# Editing an antibody Fv against a rhodanese-like protein

The target is a rhodanese-like domain-containing protein from Roseobacteraceae.

Target sequence: MPAKMHRRAFLVGGQTAFFAVLAAPLSAQRGQVLSPSEAFDALLADTMRIIDVRSREEWQETGVGSGVWPISMHESRFAERLFASKSLSGDRQIGLICATGGRSASLLGALIRAGNSSGYADISEGMLGSGSGPGWIASGLPTVPLDVALQNMPAELA

Starting heavy chain (HC) and light chain (LC), each numbered sequentially: VH: QVQLVESGGGSVQPGRSLRLSCEASGFTFSDYRMHWVRQPPGKGLEWVSSIRDDGSSTAYADSVKGRFTISRDNARNSLYLQMNSLRLEDTAFYYCAKGSDPNSPFFYYFDYWGQGTLVTVSS VL: QSVLTQPPSASGTPGQRVTISCSGSSSNIRYSPLYWYQQLPGTAPKLLIYRSSKRASGVPDRFSGSRSGTSASLAISGLRSEDEADYYCAAQSLTAPGQIVFGTGTKVTVL

Predicted structure:
Amino acid sequence: MPAKMHRRAFLVGGQTAFFAVLAAPLSAQRGQVLSPSEAFDALLADTMRIIDVRSREEWQETGVGSGVWPISMHESRFAERLFASKSLSGDRQIGLICATGGRSASLLGALIRAGNSSGYADISEGMLGSGSGPGWIASGLPTVPLDVALQNMPAELA
Amino acid sequence: QVQLVESGGGSVQPGRSLRLSCEASGFTFSDYRMHWVRQPPGKGLEWVSSIRDDGSSTAYADSVKGRFTISRDNARNSLYLQMNSLRLEDTAFYYCAKGSDPNSPFFYYFDYWGQGTLVTVSS
Amino acid sequence: QSVLTQPPSASGTPGQRVTISCSGSSSNIRYSPLYWYQQLPGTAPKLLIYRSSKRASGVPDRFSGSRSGTSASLAISGLRSEDEADYYCAAQSLTAPGQIVFGTGTKVTVL
């Protein structure tokens, strides 16, 4: 495997002495980013809950990941429902997933700014894939129709 | 401790009805999904029906759909199975089973079981 | 419909390790948590293993569960006469909420 991309900085004009190639340890960020397969394995092991923050139309089009709670960031009471889901989850992390990673990354950033950094992770490939990888569906992970996903949610989150 | 006590079993002819009851104690009944599982004498386990903690959703095995109805009364800590149009193949021990962690997306395992009530369908 | 297949019987002498397989479709084994139940003669089943490998409260550590691909296993190490029972694997359906599939059952005999 080619070496991981290391952050490099160049100083134009012949001054390069201060910026060596840094070995940026990926492990420093691992607790906040997971692939869909890693997140699903954590879901099965009961160490994570997963929330699909997409719109209702998107859920209807693709289905929802099996075992995933559909809680749309585009509907009213999102913050209330998200924090209730964390409370019901105890010490487990909440994995956030959207279509291609943009919304879930933005949401995680907001949670970190609000002081909630340790309870949440980003499933950055999304349902449909991104530059980070193929996504939930192309990874062959199971989906269910929206009505099945809603029936499997705790009643107080619906 | 958790207790589940089934009742209402007995012998009936095909085409008749029975109503099973399960009385629960030792846990907050209204927080948990509840289940019926049956076992023909000398045979394996077969899931029959499940009901959500608030009663809003039910599920049935294909072999009993349209004939059996699961219900619950959370004020009485009671689970019921109404069994209509009984058939010979419905002969079994019927167990009441408590679901586990209601806040898990995979909460369909049975951490406590009753001792069962026998239903015999014969002519 | 989905079927979880187990050998009808398994046997061992005291102290031996006995392994019970549970085979099914990828959706039943790979994508669903697995459970194992023990049923002693004349009694109701009890939960042994949940979430494929976690022991229920009070279950000795000589019972262990695992899974790989389309197969799962229950192992009983240090077999004892009190382990003579029927054992059932089970899985949740991924497509029909609230539905559960039991394995065909394995009778373990201690020789």

Every structure and outcome here is a model's prediction, untested in the laboratory.

## The heavy-chain loops

The first mutant combined HC R33F, F106Q, F107I and Y108L. HC Arg33 had hydrogen-bonded to the backbone of target Gln151. HC Phe106 had packed against target Leu43, Leu44 and Gly67, while HC Phe107 grazed target Asn152 and HC Tyr108 hydrogen-bonded to it. The mutant scored far below the starting design, which remained the reference. No reliable pose emerged, so the loss could not be traced to any one edit.

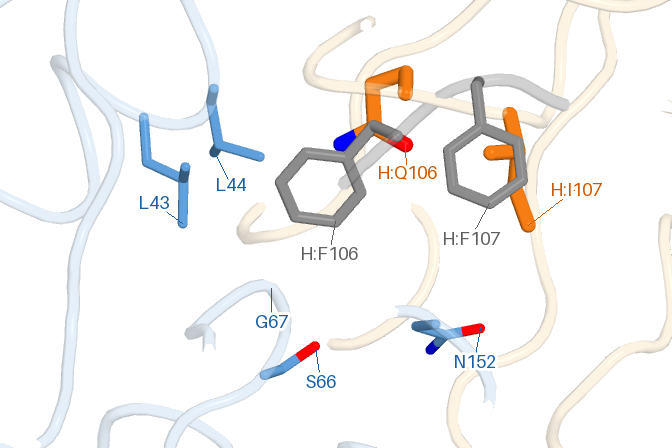
HC F106Q and F107I laid onto the earlier pose near target Leu43, Leu44 and Asn152, with old side chains gray, new ones orange and target residues blue. Throughout, dashed lines are the polar contacts of just the one model drawn; the text follows the consensus of the predictions, so the two can differ.

HC Y108W alone replaced the tyrosine bonded to target Asn152. It scored below the reference. Tryptophan only brushed that residue, probably because the bulkier ring could not stand in for tyrosine's hydroxyl.

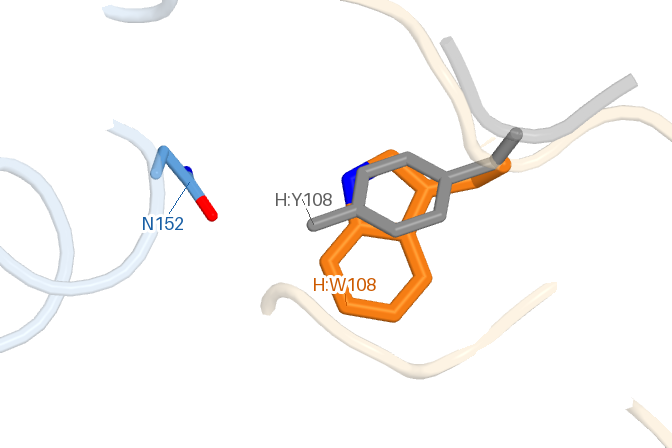
HC Y108W beside target Asn152.

## CDR-H3 and the light-chain loops

Next came HC D101E and S104A with LC Y31R and A96S. HC Asp101 had formed a salt bridge with target Arg49, which HC Ser104 grazed. LC Tyr31 had packed on target Phe40 and Pro142 and hydrogen-bonded to the Gly140 backbone, while LC Ala96 had no stable partner. This mutant scored above the reference and replaced it.

In a shifted pose, LC Arg31 kept the contact with target Phe40 and gained a salt bridge to Asp41. HC Ala104 made a backbone-to-backbone hydrogen bond with target Met153, HC Arg33 switched to target Asn152, and HC Phe106 reached target Val144. These gains may have outweighed HC Glu101 losing its salt bridge and sitting near the like-charged target Asp46. LC Ser96 stayed unengaged. All four edits were carried forward, with no way to divide the credit.

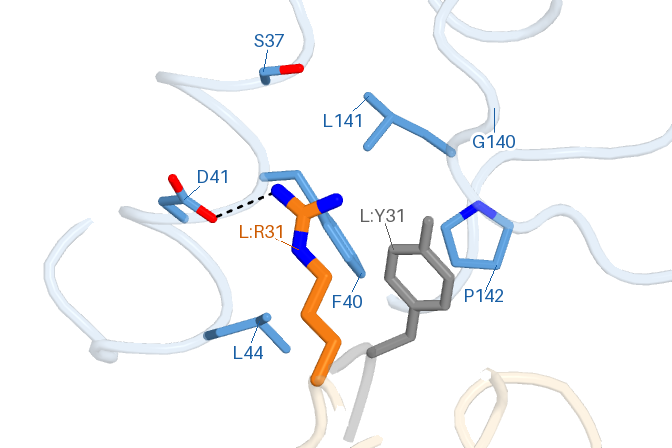
LC Y31R near target Phe40, Asp41 and Pro142.

HC S57R and F106L were then joined with LC R51G and L94Y. HC Ser57 had grazed target Gln151, and HC Phe106 now lay against target Ser66, Gly67, Val144 and Asn152. LC Arg51 had a salt bridge to target Asp46, and LC Leu94 touched target Ser66 and Pro142. The result fell far below the reference, without a dependable pose. Removing an aromatic ring and a charge pair together was a plausible cause.

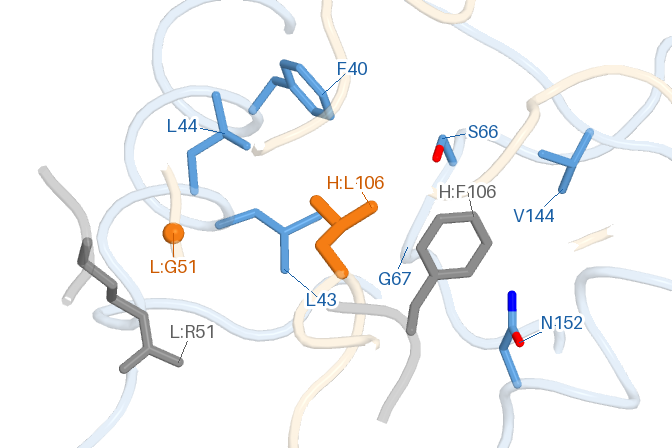
HC F106L and LC R51G near target Leu44, Gly67 and Val144.

Another mutant carried HC S57L with LC R31H, P33M and R51K. Besides HC Ser57 by target Gln151, it altered the LC arginines paired with target Asp41 and Asp46, and LC Pro33, which rested on target Leu44. It scored well below the reference. HC Leu57 packed on target Gln151, and LC Met33 and Lys51 kept their predecessors' main contacts. Mostly uncharged LC His31, however, lost the salt bridge, and HC Ala104 lost its backbone bond as the pose shifted. Either loss could have mattered.

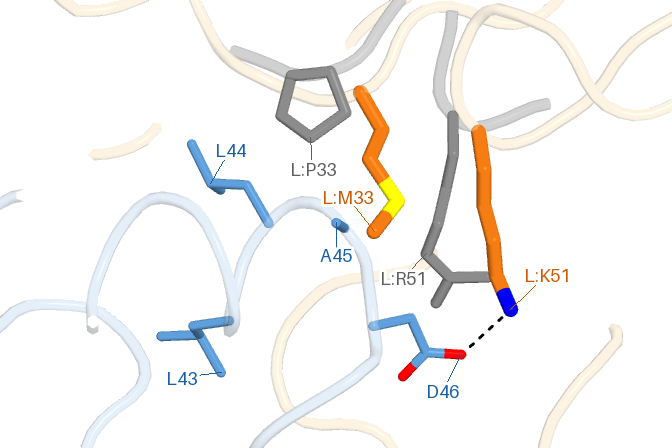
LC R51K and P33M near target Leu44 and Asp46.

HC R52Q, F106T and F107I were tested with LC R31Y. HC Arg52 had bonded to the backbone of target Gln151 and Met153. The two phenylalanines had covered the target's Gly67 region, with HC Phe107 on Leu43 and Leu44, and LC Arg31 had paired with target Asp41. The mutant came in below the reference. HC Gln52 found no partner, HC Ile107 left the leucines, and LC Tyr31 resumed its original contacts. A new hydrogen bond from HC Thr106 to target Trp69 apparently did not compensate.

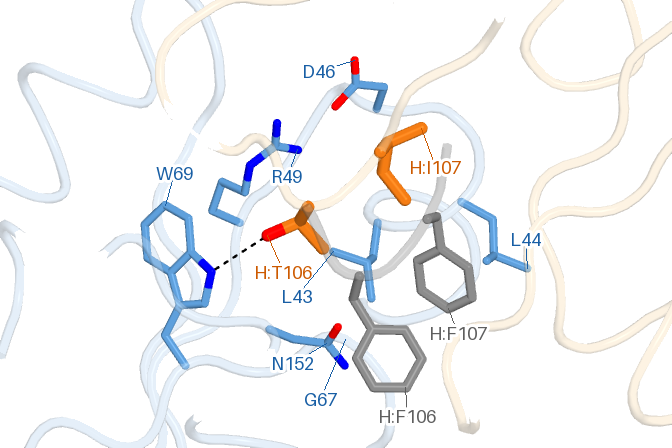
HC F106T and F107I near target Leu43, Leu44, Gly67 and Trp69.

LC S53N changed a CDR-L2 serine with no steady target contact. It scored about level with the reference and was not kept. Asparagine was equally unengaged, which probably explained the indifference.

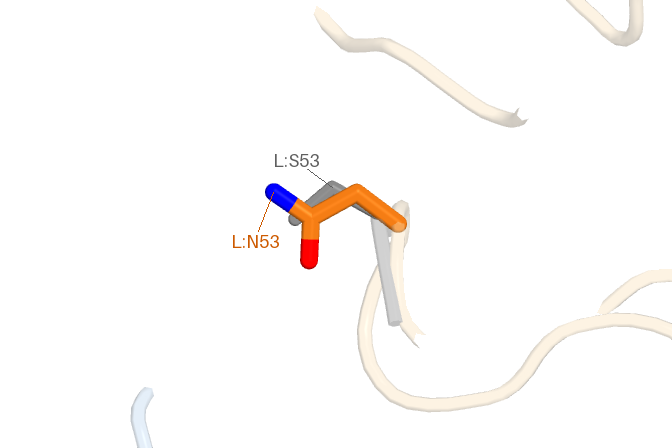
LC S53N, with no target residue near enough to draw.

## Around target Asn152 and Phe40

HC A104R replaced the alanine whose backbone bonded to target Met153. Scoring above the reference, it became the new one. Arginine preserved that bond and added packing on target Asn152 and Met153, although HC Arg52 lost its own bond to the latter. The long side chain seemed to help by covering surface that alanine could not reach, since it formed no salt bridge.

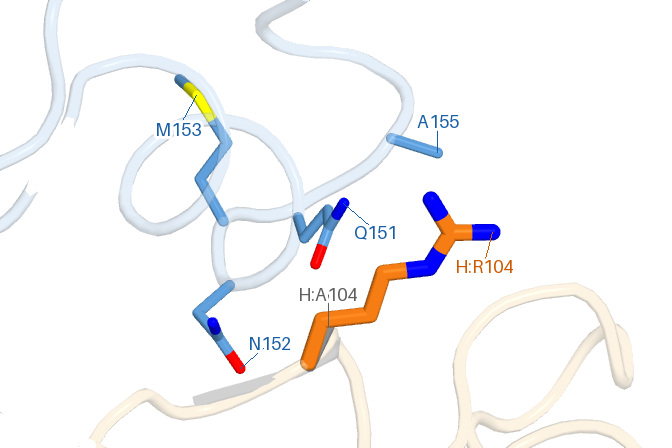
HC A104R beside target Asn152 and Met153.

LC R31V exchanged the arginine that lay on target Phe40 and paired with Asp41. This single edit scored far below the reference. The antibody took a different pose, with LC Val31 on target Ser66 and Pro142. Short, neutral valine could not pair with aspartate, suggesting that the arginine had helped fix the orientation.

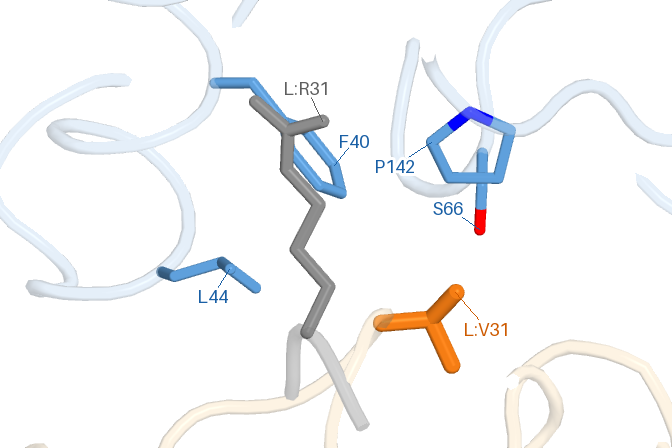
LC R31V near target Phe40, Ser66 and Pro142, with the old binder laid onto the new pose.

HC F106E put a carboxylate in place of the ring against target Ser66, Gly67, Val144 and Asn152. The mutant dropped far below the reference. Glutamate kept only target Gly67 and Asn152, and HC Arg104 lost its packing and backbone bond as the pose moved. This uncharged patch likely suited a broad ring better than a charge needing water.

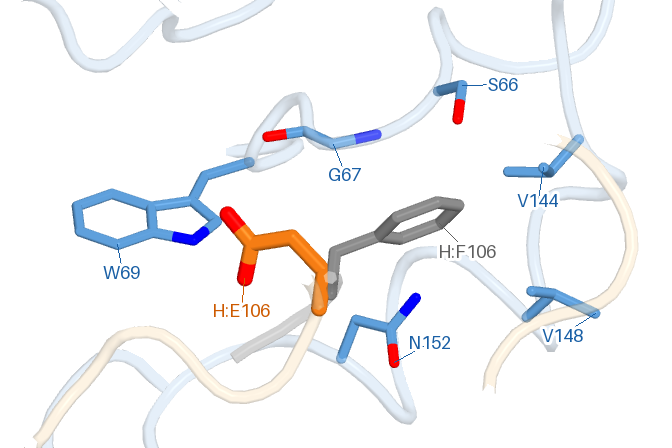
HC F106E near target Gly67, Val144 and Asn152.

HC N103Y and F106N came with LC R31S and P33F. HC Asn103 had packed on target Pro154, HC Phe106 on the Val144 patch, LC Arg31 on target Phe40 beside Asp41, and LC Pro33 on target Leu44. The combination scored far below the reference and gave no trustworthy pose. It changed two positions already shown to be sensitive, so the two new aromatics could not be judged.

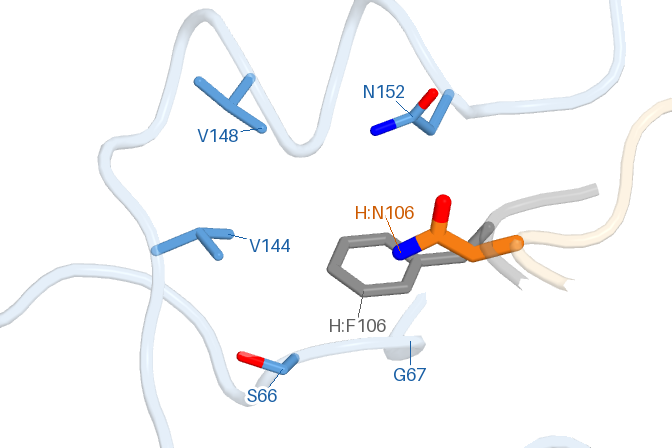
HC F106N near target Ser66, Val144 and Asn152.

## CDR-L3 and neighboring loops

LC P97E replaced a proline packed on target Val148 and Asn152. It landed far below the reference. Glutamate hardly reached either residue, and the shifted pose broke the hydrogen bonds of HC Arg33 and Arg104. Proline had probably supplied both a nonpolar surface and loop stiffness.

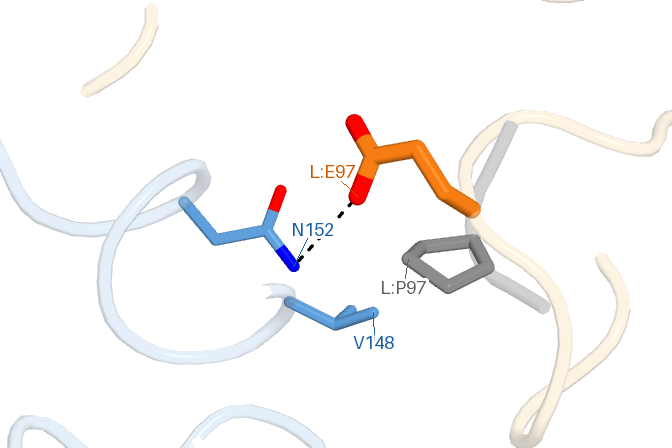
LC P97E beside target Val148 and Asn152.

HC R104K and P105I were combined with LC K54N and T95I. HC Arg104 had held target Asn152 and Met153. The others made only glancing contacts: HC Pro105 with target Asn152, LC Lys54 with target Ala45, and LC Thr95 around target Pro142. The mutant scored far below the reference. HC Lys104 had no stable contact despite keeping the charge, and the other three gained nothing firm. Lysine may have been a poor substitute, or losing the neighboring proline may have loosened the loop.

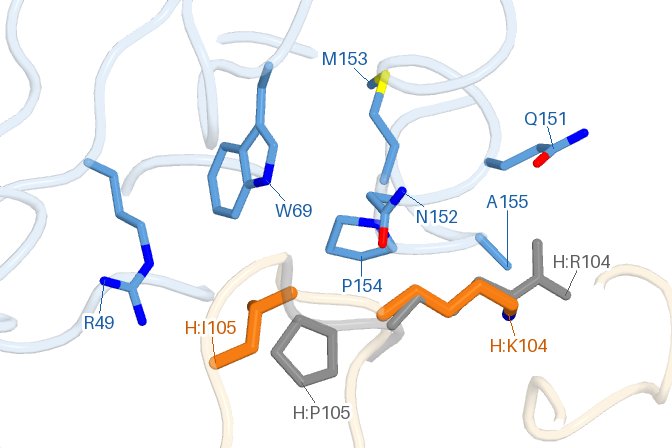
HC R104K and P105I near target Asn152, Met153 and Pro154.

The next mutant carried HC R104S and F107P with LC R31Y and Q99A. HC Arg104 had gripped target Met153, HC Phe107 had covered target Leu43 and Leu44, and LC Arg31 had paired with target Asp41. LC Gln99 had no steady partner. It scored below the reference. In a shifted pose, HC Ser104 only skimmed the target, HC Pro107 packed on target Asn152 instead, and LC Tyr31 returned to target Pro142 and Gly140. Giving up three established contacts likely contributed.

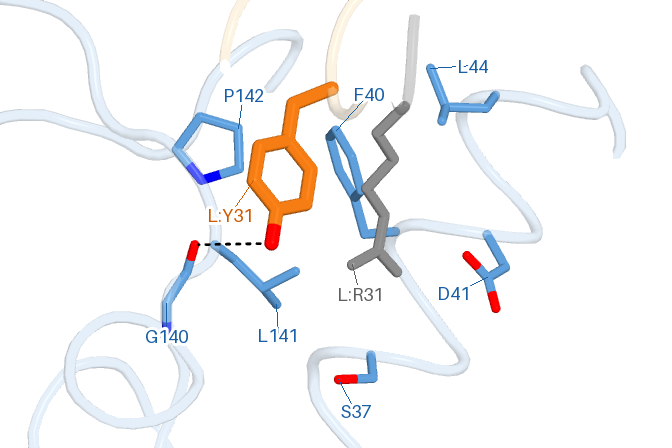
LC R31Y near target Phe40, Asp41 and Gly140.

HC R104A was then tried with the same HC F107P, LC R31Y and LC Q99A, disturbing the same contacts at target Met153, Leu43, Leu44 and Asp41. This too scored below the reference. HC Ala104 lacked the backbone bond it had made earlier, suggesting that the bond depended on the surrounding pose.

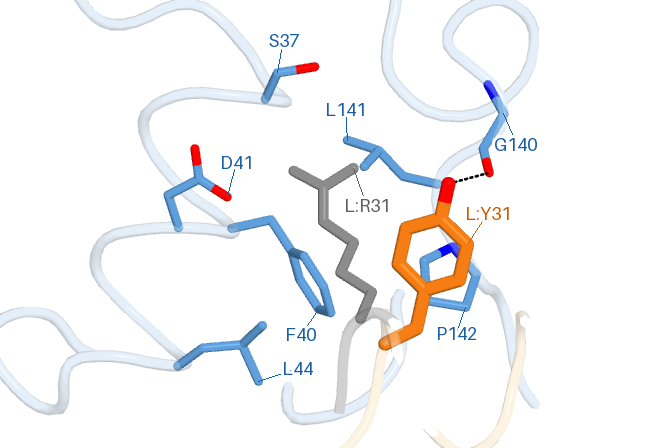
LC R31Y beside target Phe40, Asp41 and Pro142.

HC R33L, N103W and P105A were paired with LC R51K. HC Arg33 had hydrogen-bonded to target Asn152, which HC Pro105 grazed. HC Asn103 had packed on target Pro154, and LC Arg51 had bridged to target Asp46. The mutant ended far below the reference. HC Leu33 lost contact, while HC Trp103 added packing on target Leu88 and Arg92. LC Lys51 kept the salt bridge, but the shifted pose brought it and HC Arg104 near target Arg92. Repulsion and lost hydrogen bonds may have outweighed the extra packing.

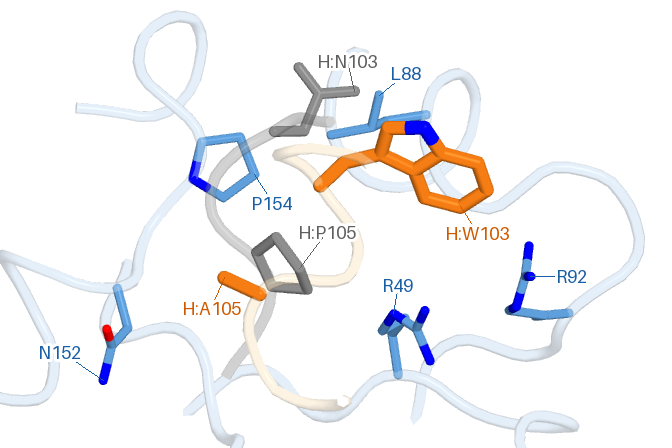
HC N103W and P105A near target Leu88, Arg92 and Pro154.

## The resulting interface

The best design carried HC D101E and S104R with LC Y31R and A96S. It scored far above the starting design, with a confidently predicted interface.

Its sequence: VH: QVQLVESGGGSVQPGRSLRLSCEASGFTFSDYRMHWVRQPPGKGLEWVSSIRDDGSSTAYADSVKGRFTISRDNARNSLYLQMNSLRLEDTAFYYCAKGSEPNRPFFYYFDYWGQGTLVTVSS VL: QSVLTQPPSASGTPGQRVTISCSGSSSNIRRSPLYWYQQLPGTAPKLLIYRSSKRASGVPDRFSGSRSGTSASLAISGLRSEDEADYYCAAQSLTSPGQIVFGTGTKVTVL

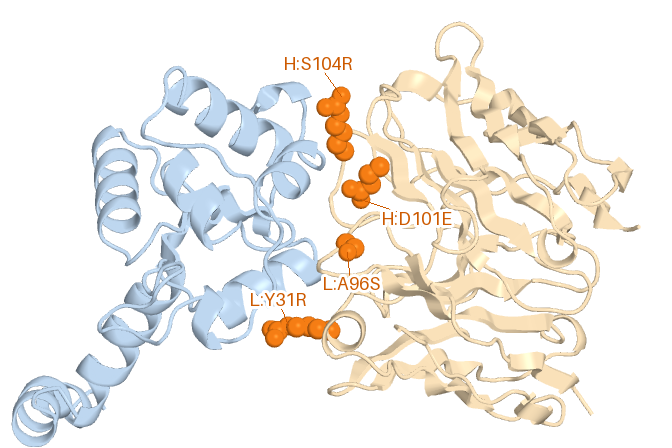
The whole final complex, with the target pale blue, the binder pale orange and changed side chains as orange spheres.

The predictions favored positive residues facing the target's acids: LC Arg31 at Asp41 and LC Arg51 at Asp46. They favored aromatic rings at HC 106 and 107, covering the target's Leu43, Leu44, Gly67 and Val144, and nonpolar support from LC Pro33, Leu94 and Pro97. Along target residues 151 to 153, the preferred design used hydrogen bonds from HC Arg33 and Arg52, plus the packing and backbone bond of HC Arg104.

The clearest things to avoid, each shown by a single edit, were glutamate at HC 106 or LC 97 and valine at LC 31, along with tryptophan at HC 108 in the starting design. Preferences at the other interface positions were less certain, because those residues were changed only in groups.